# Mutating a nanobody against a DUF7344 domain

A tryptophan in a loop, just past the end of a strand, is the most distinctive residue of this site, with acidic side chains and small hydrophobic patches nearby. The target is a DUF7344 domain-containing protein from Natrialbaceae, possibly just one domain of it, and the binder is a 126-residue nanobody. All structures and binding effects here are model predictions, so experiments might show something different.

Target sequence: MVVWSTVEALVAIVAAVDETVVHALHSAGALAHTARRRALSILLEREPVGRERLAALLAADEAVPHDDAERIELTLHHEHLPRLEAELFVEYDHRSGDVVLWKEPDAVRESLESV

Starting nanobody: QVQLQESGGGLVQAGGSLRLSCAASGSISSIKIMGWYRQAPGKEREFVAGIPSDGRTIYADSVKGRFTISRDNAKNTVYLQMNSLKPEDTAVYYCAVGQGPPRLLRLYLADAYNYWGQGTQVTVSS

Co-folded model of the target and the binder:
């Protein structure tokens, strides 16, 4: 009885750790690209932000490799915003182009500080 | 069919506080988003704060840090705590609820709300 309850507790702990590790890896992947980190920083200052406006701000950002705003907008639409949405950092409406933080701002700041 | 009853409006001095309440009845299980709007004389109705069934609460820039939206699911009631009130907060405040998907961006769109309260007057004197 004691041995079986100990094994059950250990299995539960291992399962909980595995879920936590998977979550952390997915979040780190979402934040692996500079443009995605800088987009979240912009959203922390203002929201909602349209995709075109966000692209213009990224094009002017010193941390983002130089590219024109129209190319950045396409990459936001097809890659970056969908990745951020999949990891619940943002809500992105493809039709309107509007973006808002999904997570609380303090949680977003904390995630950005850990990368 | 959802029915909304607002309360808590009134006259208050600048710097004061008020708490608005909005009680929902009827088909309340279908409510996915709730929000507060306001309309000052001669102005269009504007978004104040919103709370979805999931996701975070959202505020207009003009009220961030001063107003707090919350809900009590047991009472089917949404609240707006208004602190540090200013004369420019003077308006009729409307409670609204929506039945569509609980999208945060929908909270900003007046046409996403299916049902509206009659409004409660808030007057902030200097």
């Amino acid at each position: 009885m004691v041995v079986w309850s100990t094994v059950e507790a250990l299995v539960a702990i291992v399962a909980a750790v595995d879920e936590t590790v998977v979550h952390a890896l997915h979040s780190a992947g979402a934040l692996a690209h500079t443009a995605r980190r800088r987009a979240l920083s912009i959203l922390l200052e203002r929201e909602p932000v349209g995709r075109e406006r966000l692209a213009a701000l990224l094009a002017a950002d010193e941390a983002v490799p130089h590219d024109d705003a129209e190319r950045i907008e396409l990459t936001l639409h097809h890659e970056h915003l969908p990745r951020l949405e999949a990891e619940l950092f943002v809500e992105y409406d493809h039709r309107s182009g509007d973006v808002v933080l999904w997570k609380e701002p303090d949680a977003v700041r904390e995630s950005l500080e850990s990368v | 069919q959802v029915q909304l009853q607002e309360s808590g409006g009134g006259l208050v001095q600048a710097g004061g506080s008020l708490r608005l309440s909005c009680a929902a009845s009827g088909s309340i299980s279908s409510i996915k988003i709730m929000g507060w709007y306001r309309q000052a004389p001669g102005k269009e109705r504007e978004f104040v704060a919103g709370i979805p069934s999931d996701g975070r609460t959202i505020y207009a820039d003009s009220v961030k840090g001063r107003f707090t939206i919350s809900r009590d699911n047991a009472k089917n009631t949404v609240y707006l705590q208004m602190n540090s009130l200013k004369p420019e907060d003077t308006a009729v405040y409307y409670c609204a609820v929506g039945q569509g998907p609980p999208r945060l961006l929908r909270l900003y769109l007046a046409d996403a709300y299916n049902y509206w309260g009659q409004g409660t007057q808030v007057t902030v004197s200097s």

Numbering runs sequentially along each chain and follows no antibody scheme. At the start, the nanobody's CDR2 reaches the target's loops through R56, while its CDR3 meets the strands through R103, L104 and L105 and touches a loop through Y108. Every mutation is in the nanobody, and each design is compared with the working design, meaning the best one so far.

## R56K

R56 in CDR2 forms a salt bridge with target E47, hydrogen-bonds to the backbone of target L101 and K103, and packs against L101, E104 and P105. With lysine here, the nanobody is far less likely to bind, by the model, and the starting sequence remains the working design.

No reliable pose emerges, so there are no new contacts to inspect. Lysine keeps the charge, but its amine probably cannot replace arginine's broad, flat guanidinium group, which can donate hydrogen bonds to a carboxylate and to backbone carbonyls at once.

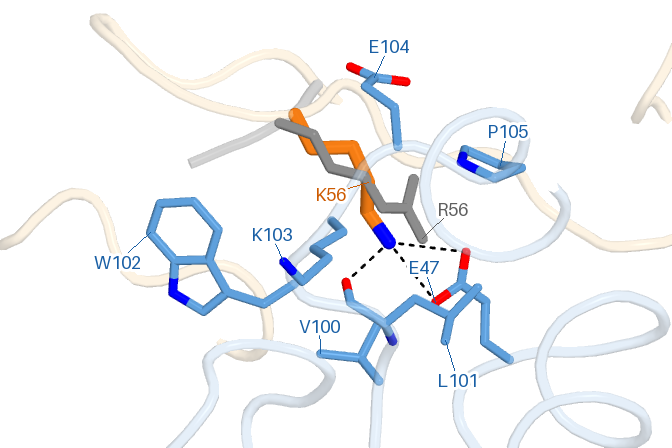
R56K near target E47 and L101 through P105, with the old side chain in gray, the new one in orange and target residues in blue. Each close-up shows one of several predicted models, with close polar atoms joined by dashes; the description keeps to bonds found in a majority of the models.

## Y108F

Y108 in CDR3 rests against target P48, and phenylalanine removes only its hydroxyl. The model finds this design more likely to bind, so Y108F enters the working design.

F108 keeps the P48 contact and also reaches target V100. Proline and valine offer a nonpolar surface, and a plausible reading is that the ring settles onto it more easily without a polar group that needs water or a hydrogen-bond partner.

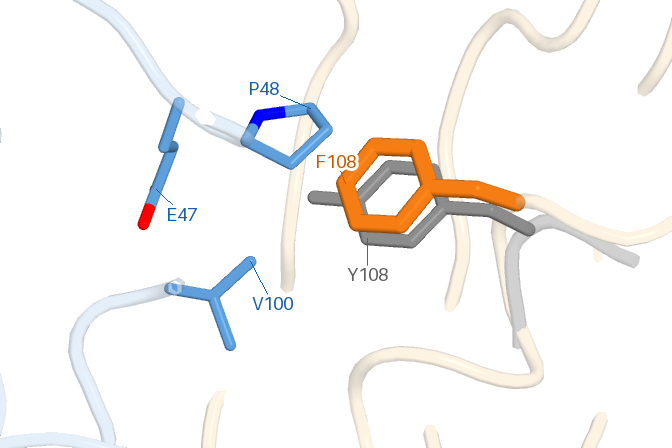
Y108F with target E47, P48 and V100.

## R56K on the Y108F background

In the updated working design, R56 still pairs with target E47 and bonds to the L101 backbone, while lying against L101, W102, E104 and P105. Lysine again leaves the nanobody far less likely to bind in the prediction, and arginine stays.

As before, the model cannot place the binder with confidence. The improved CDR3 evidently does not make up for the lost arginine, which supports the idea that position 56 needs more than a positive charge.

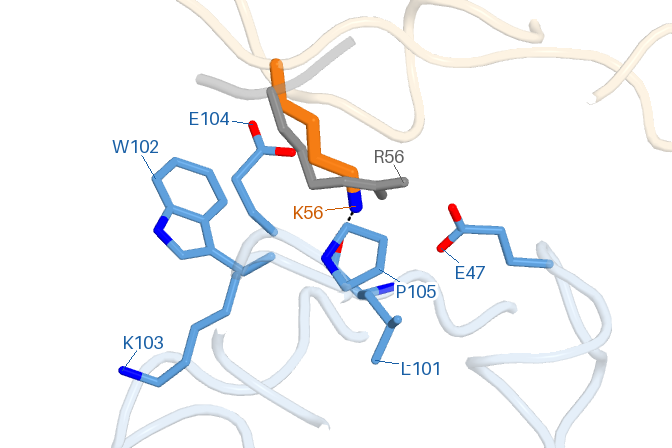
R56K with target E47, L101, W102, K103, E104 and P105.

## R103N

The nanobody's R103, in CDR3, lies along target E91 and forms a salt bridge with it. Asparagine makes binding far less likely by the model's estimate, and the working design is unchanged.

This variant has no dependable pose either. Asparagine is short and neutral, so it would be expected to give up both the charge pairing and much of the packing against that strand glutamate.

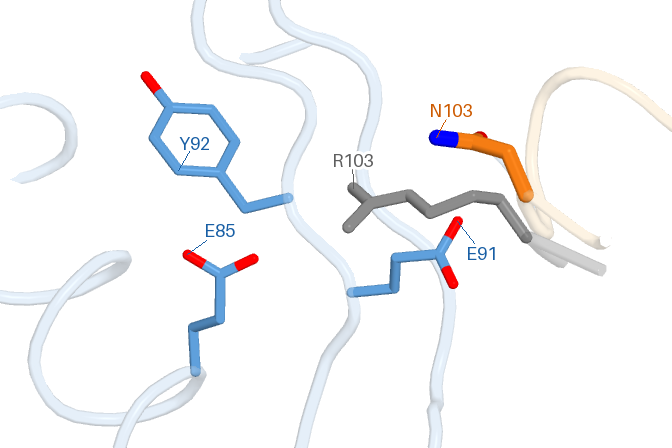
R103N, laid onto the earlier design's pose, with target E85, E91 and Y92.

## D54F/L109R

Neither D54 in CDR2 nor L109 in CDR3 has a steady contact with the target. With phenylalanine and arginine in their places, the design is predicted to be more likely to bind. Both mutations are carried forward alongside Y108F.

F54 now packs against target W102, while R109 still has no consistent partner. An aromatic ring suits the broad face of a tryptophan, making that contact an attractive explanation. The pair also removes a negative charge and adds a positive one, which could help against an acidic target. Neither mutation is tested alone, so the credit cannot be assigned.

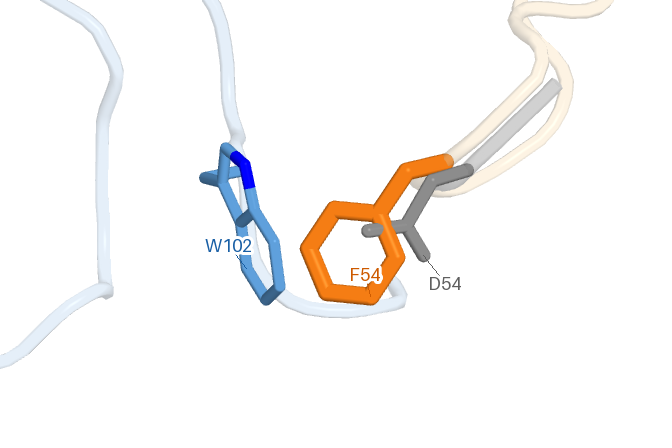
D54F with target W102.

## R103S/F108S

This design puts serine at both R103, the salt-bridge partner of target E91, and F108, which in the working design touches target E47, P48 and V100. The computed result is a nanobody far less likely to bind, and the pair is dropped.

S103 hydrogen-bonds to E91, but S108 makes no lasting contact. The nanobody's framework also loses its hold: D61 no longer packs on target R46, and K64 loses its salt bridge with target E47. Shrinking both side chains seems to loosen the wider interface, though their separate effects are unknown.

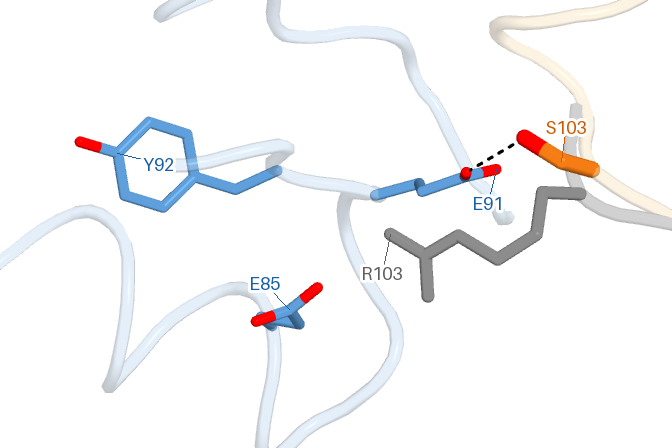
R103S with target E85, E91 and Y92.

## F54G/R103L

F54 sits against target W102, and R103 pairs with target E91. Changing them to glycine and leucine gives a design that the model considers far less likely to bind, so both stay as they were.

G54 has no stable contact with the target. L103 still packs against E91 but cannot form a salt bridge, and the nanobody's F108 loses touch with target E47. Nonpolar bulk beside a glutamate is probably a poor substitute for charge pairing, although the missing ring at position 54 may share the blame.

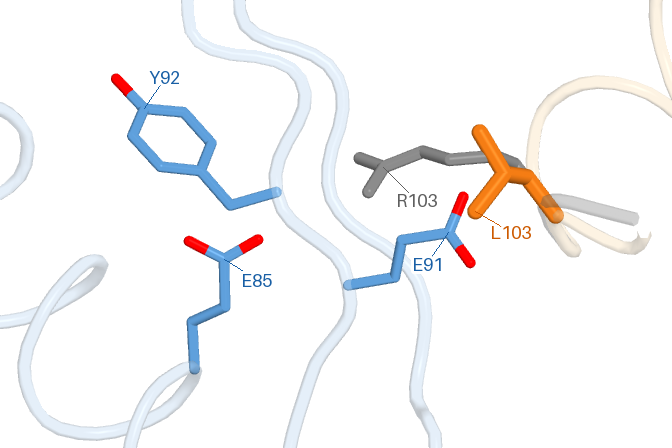
R103L with target E85, E91 and Y92.

## R56F

Here phenylalanine replaces the arginine that links target E47 to the L101 backbone and packs against L101, E104 and P105. By the model, binding becomes far less likely, and R56 is retained.

The prediction settles on no trustworthy pose. Phenylalanine is flat, like a guanidinium group, but has neither charge nor side-chain hydrogen-bond donors. Together with lysine, it suggests that neither flatness nor charge alone is enough here.

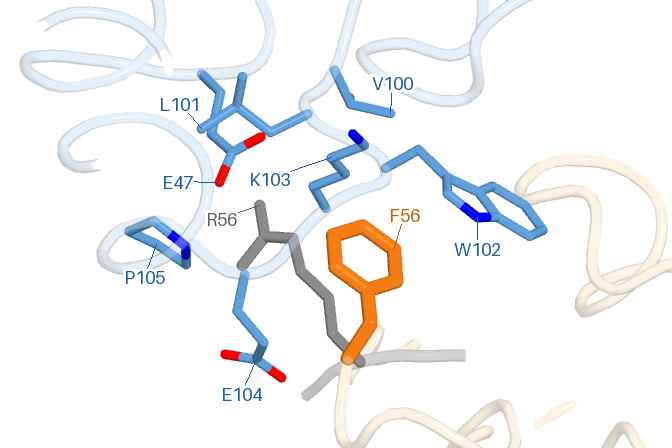
R56F with target E47 and V100 through P105.

## R56L/R103G

These mutations replace both R56, with its bonds to target E47 and the L101 backbone, and R103, with its salt bridge to target E91. The variant comes out far less likely to bind in the model and is set aside.

No convincing placement is found. Leucine cannot make arginine's polar contacts, and glycine has no side chain to offer. Since single substitutions at either position already cost the pose, this result fits the pattern without showing which loss matters more.

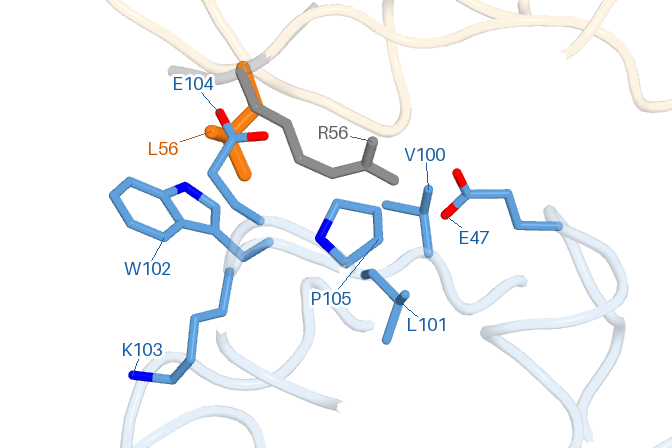
R56L, laid onto the earlier design's pose, with target E47 and V100 through P105.

## R103M/F108M

Methionine goes in at both R103, beside target E91, and F108, on the target patch of E47, P48 and V100. The model rates the result far less likely to bind, leaving the working design as it is.

M103 only grazes E91, and M108 keeps just the P48 contact. Methionine offers some of arginine's length without its charge, and some of phenylalanine's hydrophobicity without its broad ring. Either shortfall, or both, could explain the decline.

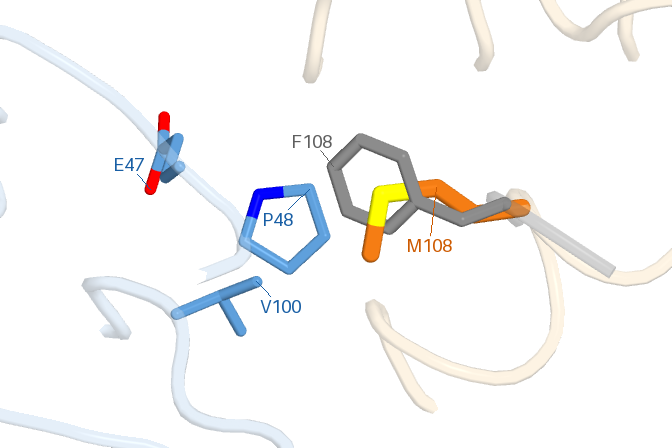
F108M with target E47, P48 and V100.

## R103W

Tryptophan is tried alone in place of R103, which packs on target E91 and pairs with its charge. This nanobody is far less likely to bind, according to the model, and is not kept.

Its pose is too uncertain to read. With a small polar residue and a large aromatic one each faring badly as single mutations, the likeliest requirement is a long, positively charged side chain, though lysine is untested here.

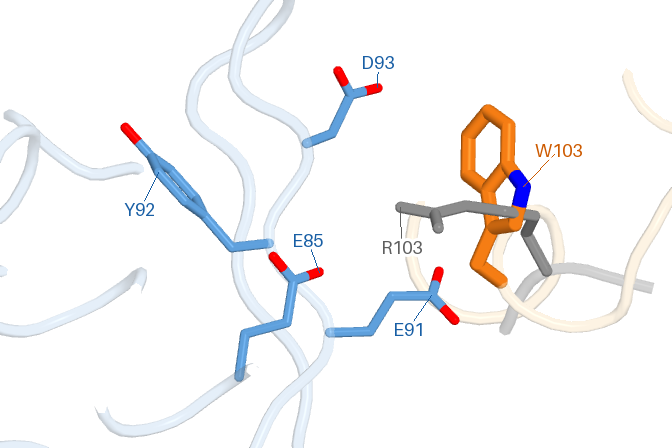
R103W, laid onto the earlier design's pose, with target E85, E91, Y92 and D93.

## L104N

L104 in CDR3 hydrogen-bonds through its backbone to target E91, while its side chain packs against target V100 and W102. Asparagine produces a design predicted to be far less likely to bind, so leucine remains.

N104 keeps the backbone bond but loses the packing. Elsewhere, the nanobody's F54 leaves target W102 and its K64 loses the salt bridge to E47, although R56 gains a bond to the target's K103 backbone. Asparagine is close to leucine in size, so its polarity is the probable mismatch with this hydrophobic patch.

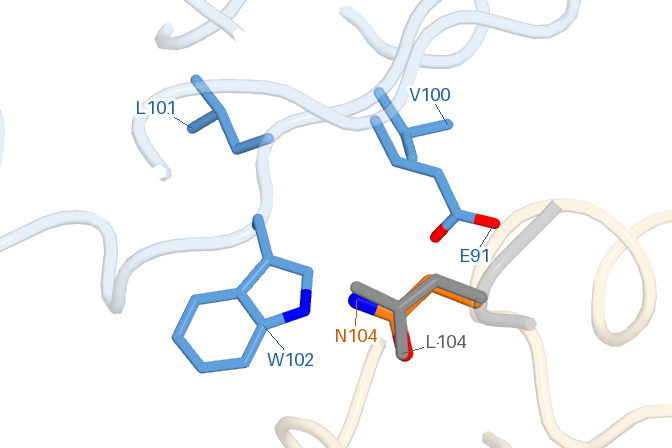
L104N with target E91, V100, L101 and W102.

## L104Y

The same leucine, resting on target V100 and W102 with its backbone bonded to E91, now becomes tyrosine. Binding is far less likely in the model's view, and the mutation is discarded.

Y104 holds on to E91 and W102 but misses V100. The nanobody's R56 again picks up the target's K103 backbone, and F54 again loses W102. The larger, rigid ring may fit poorly where leucine sits, disturbing the packing around the tryptophan.

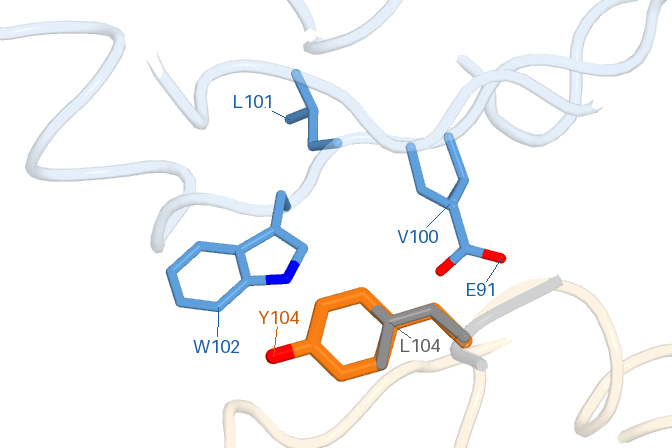
L104Y with target E91, V100, L101 and W102.

## L104M/F108I

L104 covers target V100 and W102, and F108 covers target E47, P48 and V100. Swapping them for methionine and isoleucine keeps both hydrophobic. The design is far less likely to bind, by the model, and neither mutation is adopted.

M104 retains the E91 backbone bond and the W102 contact, while I108 touches only P48. The nanobody's I58 newly packs on target E47, but neither mutated residue reaches V100. That suggests shape matters as well as hydrophobicity, though the two effects cannot be separated.

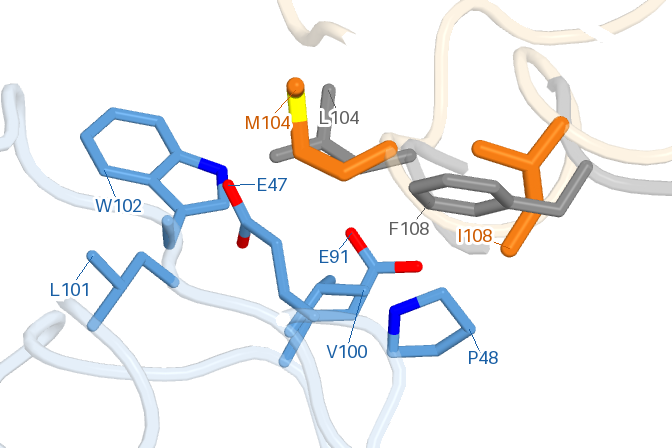
L104M/F108I with target E47, P48, E91, V100, L101 and W102.

## L104H

Histidine takes the place of L104, with its backbone bond to target E91 and its packing on V100 and W102. The prediction makes this variant far less likely to bind, and the working design stands.

H104 keeps the E91 bond and the W102 contact, and even adds a hydrogen bond to the target's L101 backbone. Like every other replacement tried here, however, it loses V100. The extra polar bond apparently cannot compensate for leucine's nonpolar fit.

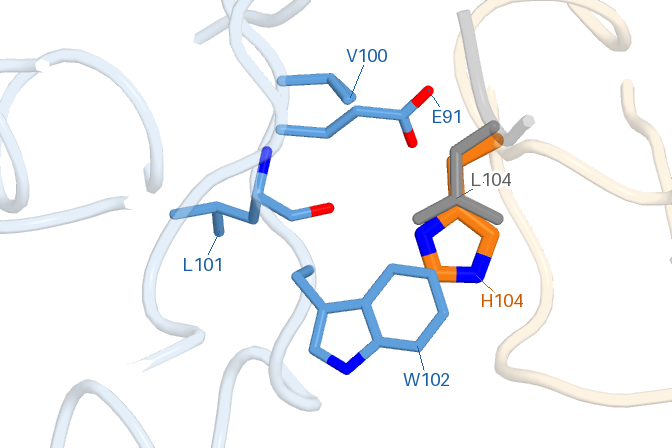
L104H with target E91, V100, L101 and W102.

## What this target wants from a binder

The best design overall is D54F/Y108F/L109R. By the model it is far more likely to bind than the starting nanobody, although its predicted interface is only moderately confident.

Final nanobody: QVQLQESGGGLVQAGGSLRLSCAASGSISSIKIMGWYRQAPGKEREFVAGIPSFGRTIYADSVKGRFTISRDNAKNTVYLQMNSLKPEDTAVYYCAVGQGPPRLLRLFRADAYNYWGQGTQVTVSS

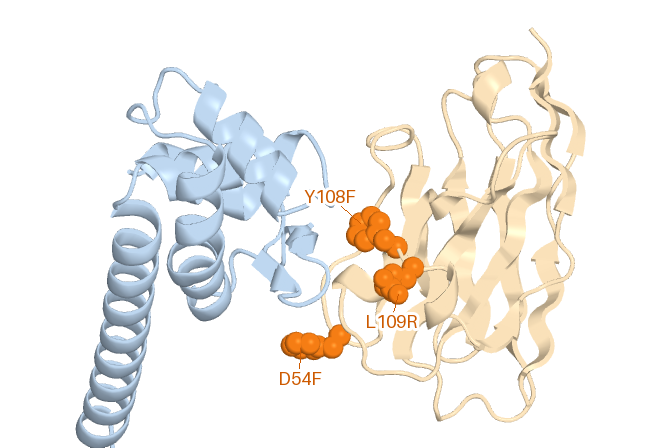
The final complex, with the target in pale blue, the nanobody in pale orange and the side chains that differ from the start as orange spheres.

The predictions favor arginine at binder positions 56 and 103. R56 joins target E47 to the L101 backbone, a role even lysine does not fill, and R103 pairs with target E91. Binder L104 and L105 also hold E91 through their backbones. L105 additionally packs on target D93, D98 and V100, and framework D61 and K64 meet target R46 and E47, but none of those binder residues is tested by mutation.

Around these polar anchors, the model prefers well-fitted nonpolar side chains: leucine at 104 against target V100 and W102, and phenylalanine over tyrosine at 108 against P48 and V100. Phenylalanine at 54, on target W102, is favored too, with the caveat that its gain comes together with L109R. The changes to avoid, on these predictions, are replacing either anchoring arginine, putting a polar or aromatic residue at 104, and giving up the packing on target V100.